Designing a minibinder for a DUF6795 protein

A tryptophan on one of the target's strands is the landmark of this site, which also offers leucines, valines, several glutamates and a loop arginine. The target is a DUF6795 domain-containing protein from Gammaproteobacteria, possibly one domain of it.

Target sequence: MSIFSGTKSCVFSGVKAQLFYNGKPVANAKVIRQWEWHKENSDETITDENGYFMLPEVYESSASRLFPSEFVVGQQLSVSVNDEEIIFWSNSKRDPDVNAEFGGAAFTVKCELTEEERLVEDYGSLMVTKCHLEK

Starting binder, 74 residues: QKFSRLYQSNYKKVVRLLIEEFYENPNGDEEDLVRKLENAKRGLAAALGLSVEEVSDYFDRLVAEQIREYLARQ

A model of the two together, with the target as the first chain:
Amino acid sequence: MSIFSGTKSCVFSGVKAQLFYNGKPVANAKVIRQWEWHKENSDETITDENGYFMLPEVYESSASRLFPSEFVVGQQLSVSVNDEEIIFWSNSKRDPDVNAEFGGAAFTVKCELTEEERLVEDYGSLMVTKCHLEK
Amino acid sequence: QKFSRLYQSNYKKVVRLLIEEFYENPNGDEEDLVRKLENAKRGLAAALGLSVEEVSDYFDRLVAEQIREYLARQ
Repeated sequence: MSIFSGTKSCVFSGVKAQLFYNGKPVANAKVIRQWEWHKENSDETITDENGYFMLPEVYESSASRLFPSEFVVGQQLSVSVNDEEIIFWSNSKRDPDVNAEFGGAAFTVKCELTEEERLVEDYGSLMVTKCHLEK
Repeated sequence: QKFSRLYQSNYKKVVRLLIEEFYENPNGDEEDLVRKLENAKRGLAAALGLSVEEVSDYFDRLVAEQIREYLARQ
């Protein structure tokens, strides 16, 4: 079998989402994505007038795939609303495959920021979220 | 290890939610709670690249804090 030295791992899947606050779209709000695999990283985007945002999938390579160590990436999504940061999704990604956060389903969600956080264990990690997967 | 605040925040929420689930279930199973907490501790250790022993003091204090905070809200 081949050995994939320098093989890239998906450290954060591509995200498509719509954000709501009390049922109203959250327009023109800064969304911050953070992840940690070896070192801290972040990127950002802005919701459109209907509360939608998109962030691309992120790949990183690591020599640690050549030496047995666990793939674990801390992940977080937050949004700035009225100068307050609201964390609406967090996870520890333990599978390097794209879309593994939701068990292979595309990371396409709707999130109501006034919802209480829920613990979701269905996908092999401990996800804390205000989001619901779109079909 | 340097980015421990992201993982600490995530696992604080995990522990809080596990504790709430236990206390709010009239048939709460202490053995199930302990098993889930130990699984979360192993997850934290893995995320930080540390042994379970190295994270135990922090994690056990986190659990105690979340129990205290829950009971204070009663």

All structures and binding effects here are computed, not measured. The binder initially meets the target through its first helix, and each variant carries one mutation made on the running best.

1. Could you say whether arginine 16 to aspartate is likely to help or hurt binding? Result: It likely hurts. Arg16, in the first helix, forms a salt bridge with target Glu117, whereas aspartate makes no steady contact. Binder Glu20 also ends up near target Glu116, so lost attraction and added repulsion may both contribute.

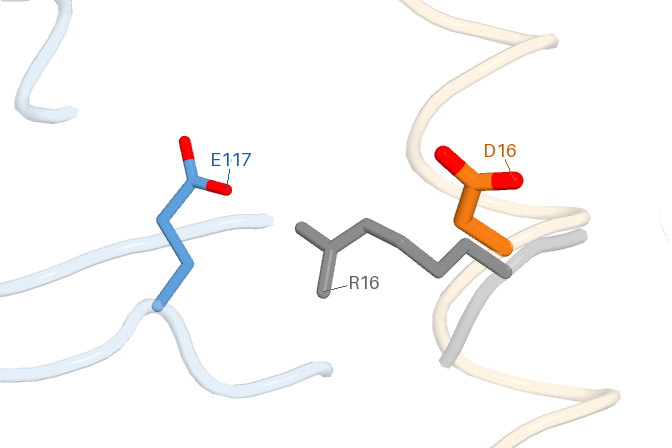
Arginine 16 to aspartate beside target Glu117, with the old side chain gray, the new one orange and target residues blue. The close-ups each come from a single predicted structure, whose polar contacts are dashed; some don't hold up in repeat predictions, and the text doesn't count them.

2. Would glutamine 1 to serine leave the binder binding any differently from the running best? Result: Essentially no differently, by prediction. Neither residue, at the tip of the binder's opening loop, holds a contact with the target. Gln1 stays.

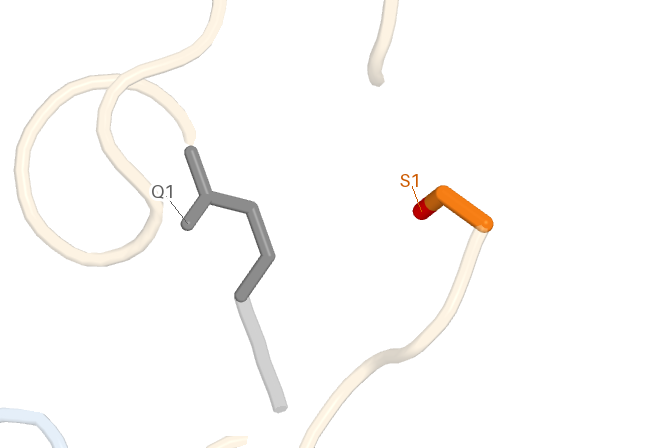
Glutamine 1 to serine, with the old binder laid onto the new pose and no target residue near enough to draw.

3. In the model, does alanine 47 to tryptophan tighten or loosen the complex? Result: Neither, so Ala47 stays. In the second helix, alanine only grazes target Val72, while tryptophan rests against Val72 and Glu36. However, binder Tyr7 loses its hydrogen bonds to the target backbone, so gains and losses may cancel.

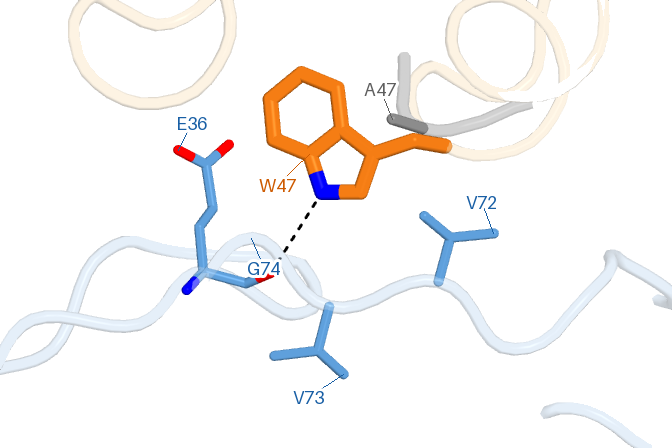
Alanine 47 to tryptophan, with target Glu36, Val72, Val73 and Gly74.

4. Would you keep or drop the phenylalanine 3 to lysine variant? Result: Predicted binding hardly shifts, so Phe3 stays. Neither side chain at this loop position engages the target steadily. New polar contacts elsewhere, including a salt bridge from binder Arg5 to target Glu40, bring no evident benefit.

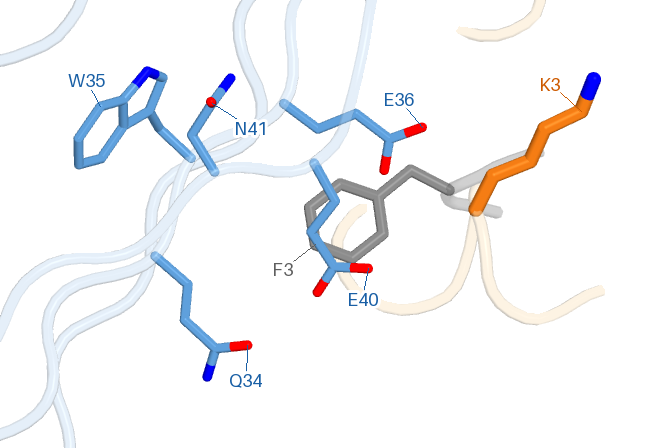
Phenylalanine 3 to lysine, with target Gln34, Trp35, Glu36, Glu40 and Asn41.

5. Is tyrosine 7 to tryptophan predicted to strengthen or weaken binding? Result: It is predicted to strengthen it greatly, and becomes the running best. Tyr7, in the first helix, lies against target Glu36 and Gly74 and hydrogen-bonds to their backbones. Tryptophan gives up those bonds and spreads across Val72, Val73, Gly74 and Ser92, a surface its broader ring probably covers better. Binder Ser9 and Asn10 also gain hydrogen bonds to target Gln76, and binder Tyr11 to target Arg94.

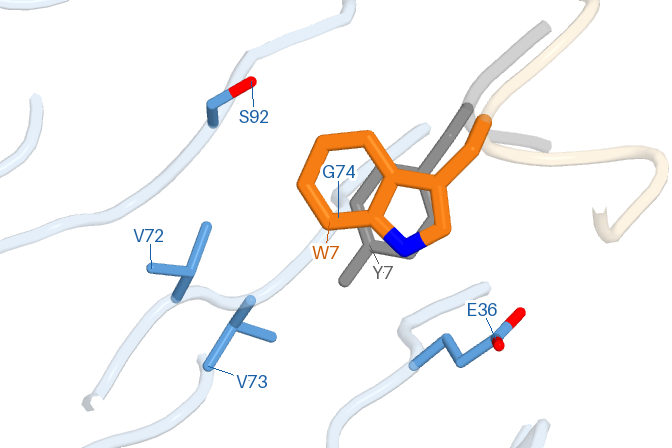
Tyrosine 7 to tryptophan, with target Glu36, Val72, Val73, Gly74 and Ser92.

6. Could you say whether leucine 6 to glutamine is likely to help or hurt binding? Result: It likely hurts a great deal, and is dropped. Leu6, in the first helix, nestles against target Trp35, Glu36, Gly74 and Gln76. Polar glutamine merely brushes Gln34 and Gln76, suggesting that the lost hydrophobic contact with Trp35 matters.

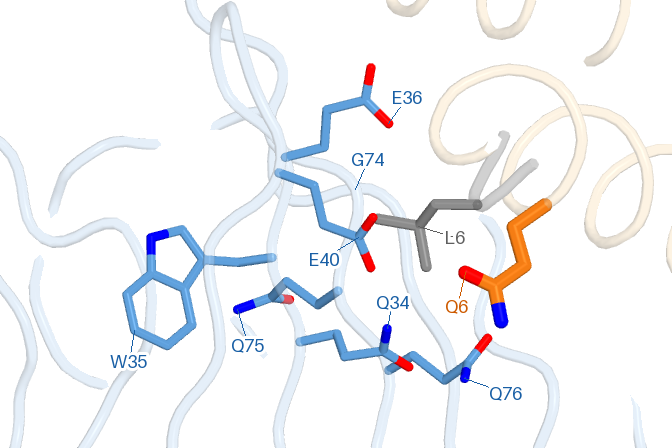
Leucine 6 to glutamine, with target Gln34, Trp35, Gly74 and Gln76.

7. Would glutamate 21 to arginine leave the binder binding any differently from the running best? Result: Yes, more strongly by prediction, and the mutation is carried forward. Glu21, in the first helix, puts a negative charge near target Glu121. Arginine turns that likely repulsion into a salt bridge and also hydrogen-bonds to the backbone of target Leu119.

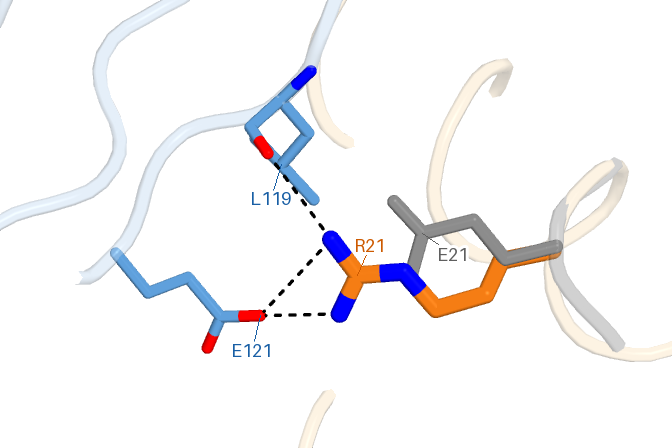
Glutamate 21 to arginine, with target Leu119 and Glu121.

8. In the model, does alanine 40 to phenylalanine tighten or loosen the complex? Result: It loosens the complex, and is dropped. Ala40, in the second helix, just reaches target Leu126. Phenylalanine makes fuller contact there, but binder Trp7 loses touch with target Val72 and Ser92. The extra bulk may disturb how the binder sits.

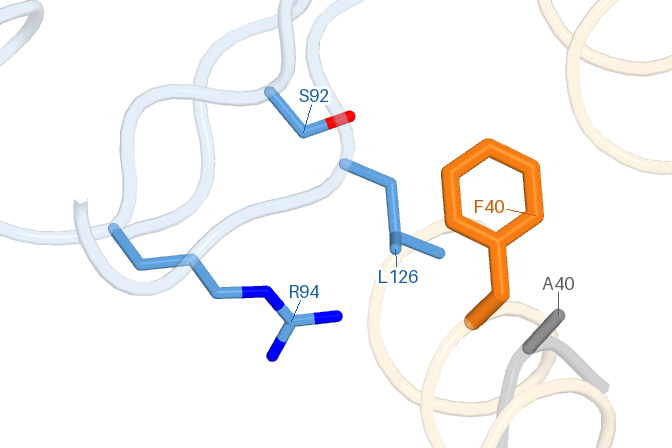
Alanine 40 to phenylalanine, with target Ser92, Arg94 and Leu126.

9. Would you keep or drop the asparagine 10 to glutamine variant? Result: Predicted binding is about the same, so Asn10 stays. From the first helix, asparagine hydrogen-bonds to target Gln76 and the backbones of Gln75 and Asn91. The longer glutamine bonds instead to Ser90 and the Leu126 backbone, apparently an even exchange.

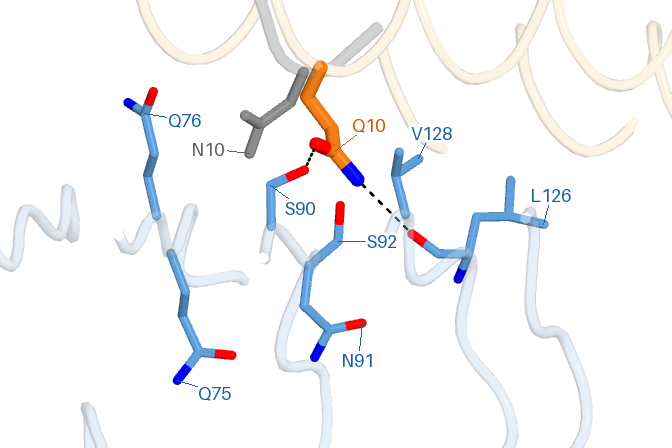
Asparagine 10 to glutamine, with target Gln75, Gln76, Ser90, Asn91 and Leu126.

10. Is arginine 16 to leucine predicted to strengthen or weaken binding? Result: It is predicted to weaken it sharply, and is dropped. Like aspartate, leucine forfeits the salt bridge to target Glu117 and finds no other partner. Since leucine is neutral, the missing positive charge seems costly in itself.

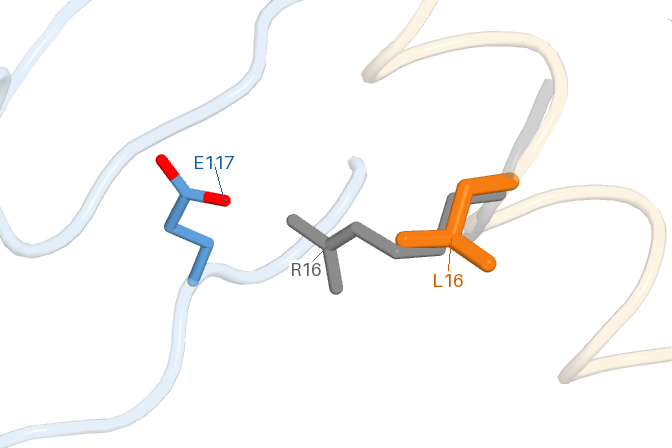
Arginine 16 to leucine, with target Glu117.

11. Could you say whether leucine 6 to alanine is likely to help or hurt binding? Result: It likely hurts badly, and is dropped. Alanine loses leucine's contacts with target Trp35 and Gly74 and only skims Gln76. A nonpolar side chain this short apparently cannot fill the space.

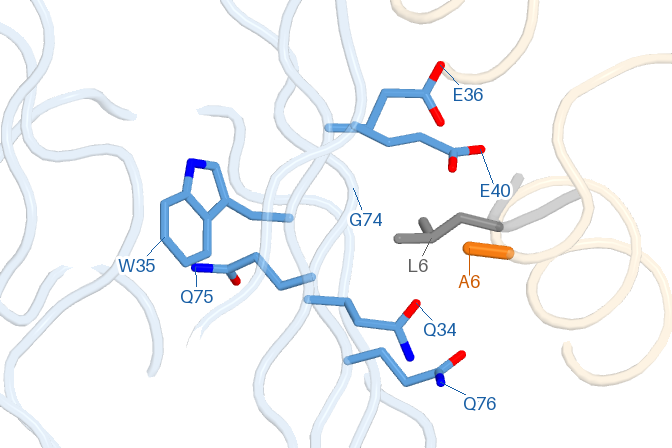
Leucine 6 to alanine, with target Trp35, Gly74 and Gln76.

12. Would leucine 6 to valine leave the binder binding any differently from the running best? Result: Yes, far more weakly by prediction, so Leu6 stays. Valine sits against target Gln34, Gly74 and Gln76, but like glutamine and alanine it misses Trp35. Leucine's reach and shape therefore seem to matter along with its hydrophobicity.

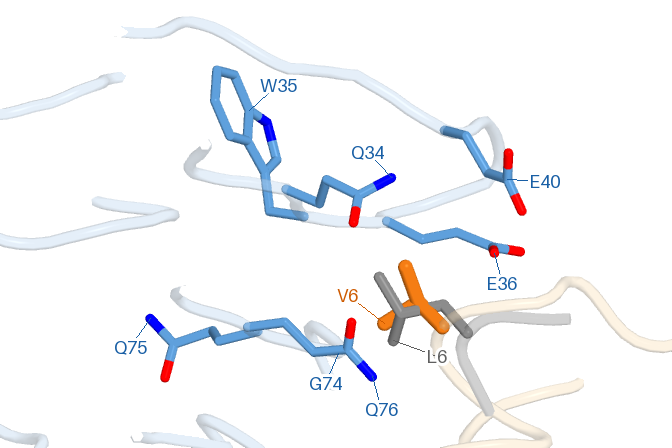
Leucine 6 to valine, with target Gln34, Trp35, Gly74 and Gln76.

13. In the model, does lysine 13 to arginine tighten or loosen the complex? Result: Neither, so Lys13 stays. At this first-helix position, both residues lie along target Ile87 and Val128 and form a salt bridge with Glu117. Arginine's added hydrogen bond to Ser90 makes little apparent difference.

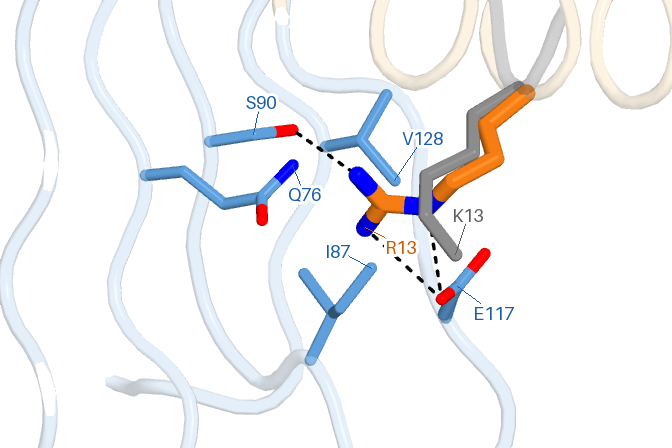
Lysine 13 to arginine, with target Ile87, Ser90, Glu117 and Val128.

14. Would you keep or drop the glycine 43 to isoleucine variant? Result: Keep it; predicted binding improves, making this the running best. Gly43, in the second helix, offers only a backbone hydrogen bond to target Arg94. Isoleucine instead presses against Arg94 and Leu126, and binder Ala46 now meets target Glu70. The added packing probably outweighs the hydrogen bonds lost here and at binder Asn10 and Tyr11.

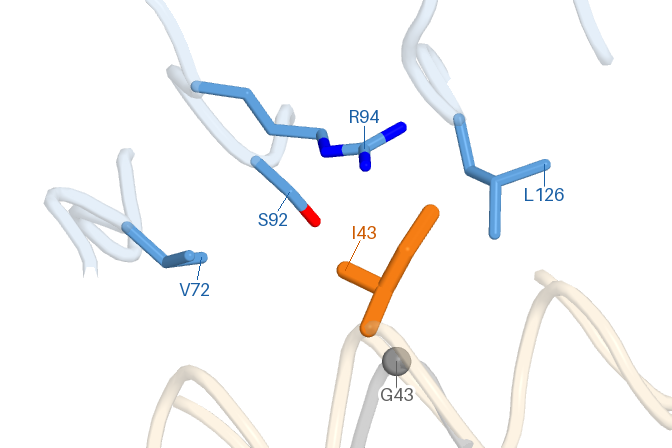
Glycine 43 to isoleucine, with target Val72, Ser92, Arg94 and Leu126.

15. Is asparagine 39 to glutamate predicted to strengthen or weaken binding? Result: Neither; predicted binding stays level, and Asn39 remains. In the second helix, asparagine has no lasting target contact, while glutamate forms a salt bridge with target Arg94. Binder Ile43 loses contact with target Leu126, which may offset the gain.

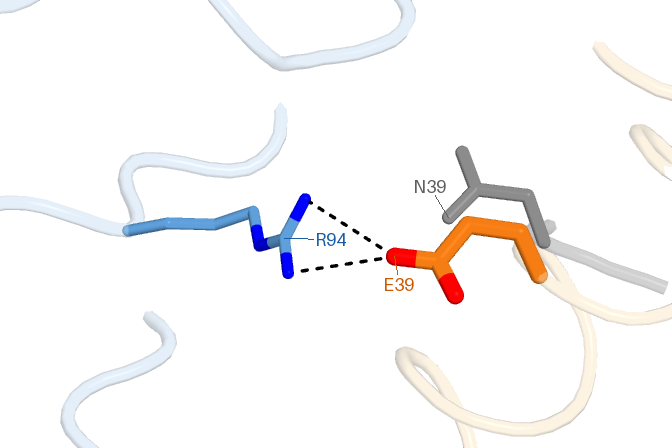
Asparagine 39 to glutamate, with target Arg94.

16. Could you say whether alanine 40 to threonine is likely to help or hurt binding? Result: It likely hurts, and is dropped. Both residues touch target Leu126 only lightly, so the contacts do not explain the loss. Taken with phenylalanine, this suggests a preference for a small side chain.

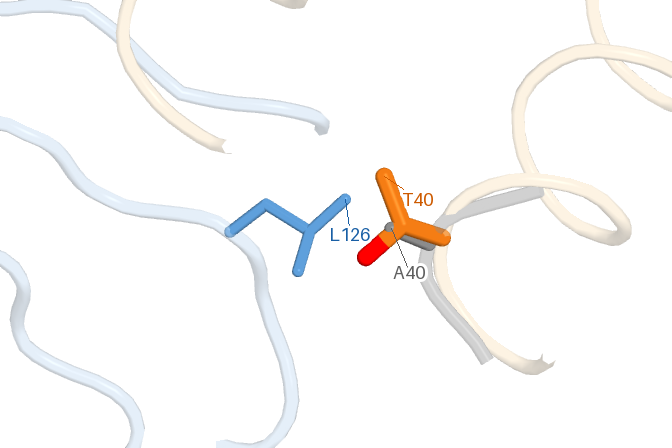
Alanine 40 to threonine, with target Leu126.

The overall best combines tyrosine 7 to tryptophan, glutamate 21 to arginine and glycine 43 to isoleucine. It is predicted to bind far better than the start, with a confidently modelled interface.

Final binder: QKFSRLWQSNYKKVVRLLIERFYENPNGDEEDLVRKLENAKRILAAALGLSVEEVSDYFDRLVAEQIREYLARQ

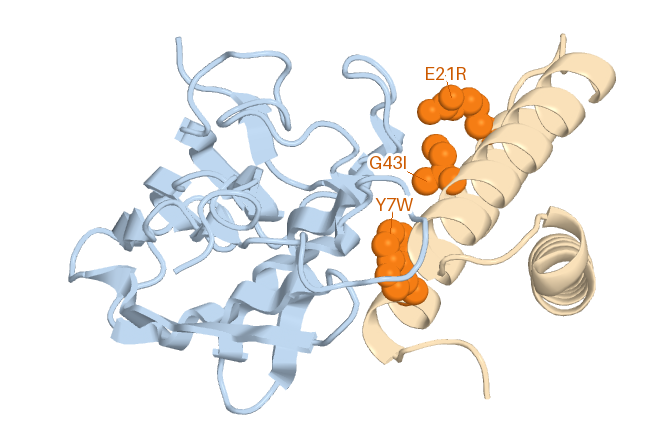
The whole final complex, with the target pale blue, the binder pale orange and the side chains that differ from the start as orange spheres.

What does this target want from a binder? The predictions favor well-fitted hydrophobic side chains: leucine at binder position 6 against target Trp35, tryptophan at 7 across target Val72 to Gly74, and isoleucine at 43 against target Arg94 and Leu126. Binder Val14, Leu17 and Leu18, though untested, cover target Leu126, Val128 and Leu119.

They also favor positive charge facing the target's glutamates, with arginine at 16 and lysine or arginine at 13 for Glu117, and arginine at 21 for Glu121. Binder position 10 accepts either asparagine or glutamine for hydrogen bonding.

The predictions argue against a shorter or polar residue at binder position 6, an acidic or neutral one at 16, a negative charge at 21 and enlarging Ala40. The changes tried at 1, 3, 39 and 47 bring no predicted gain, and a new contact seems worth little when it displaces an existing one.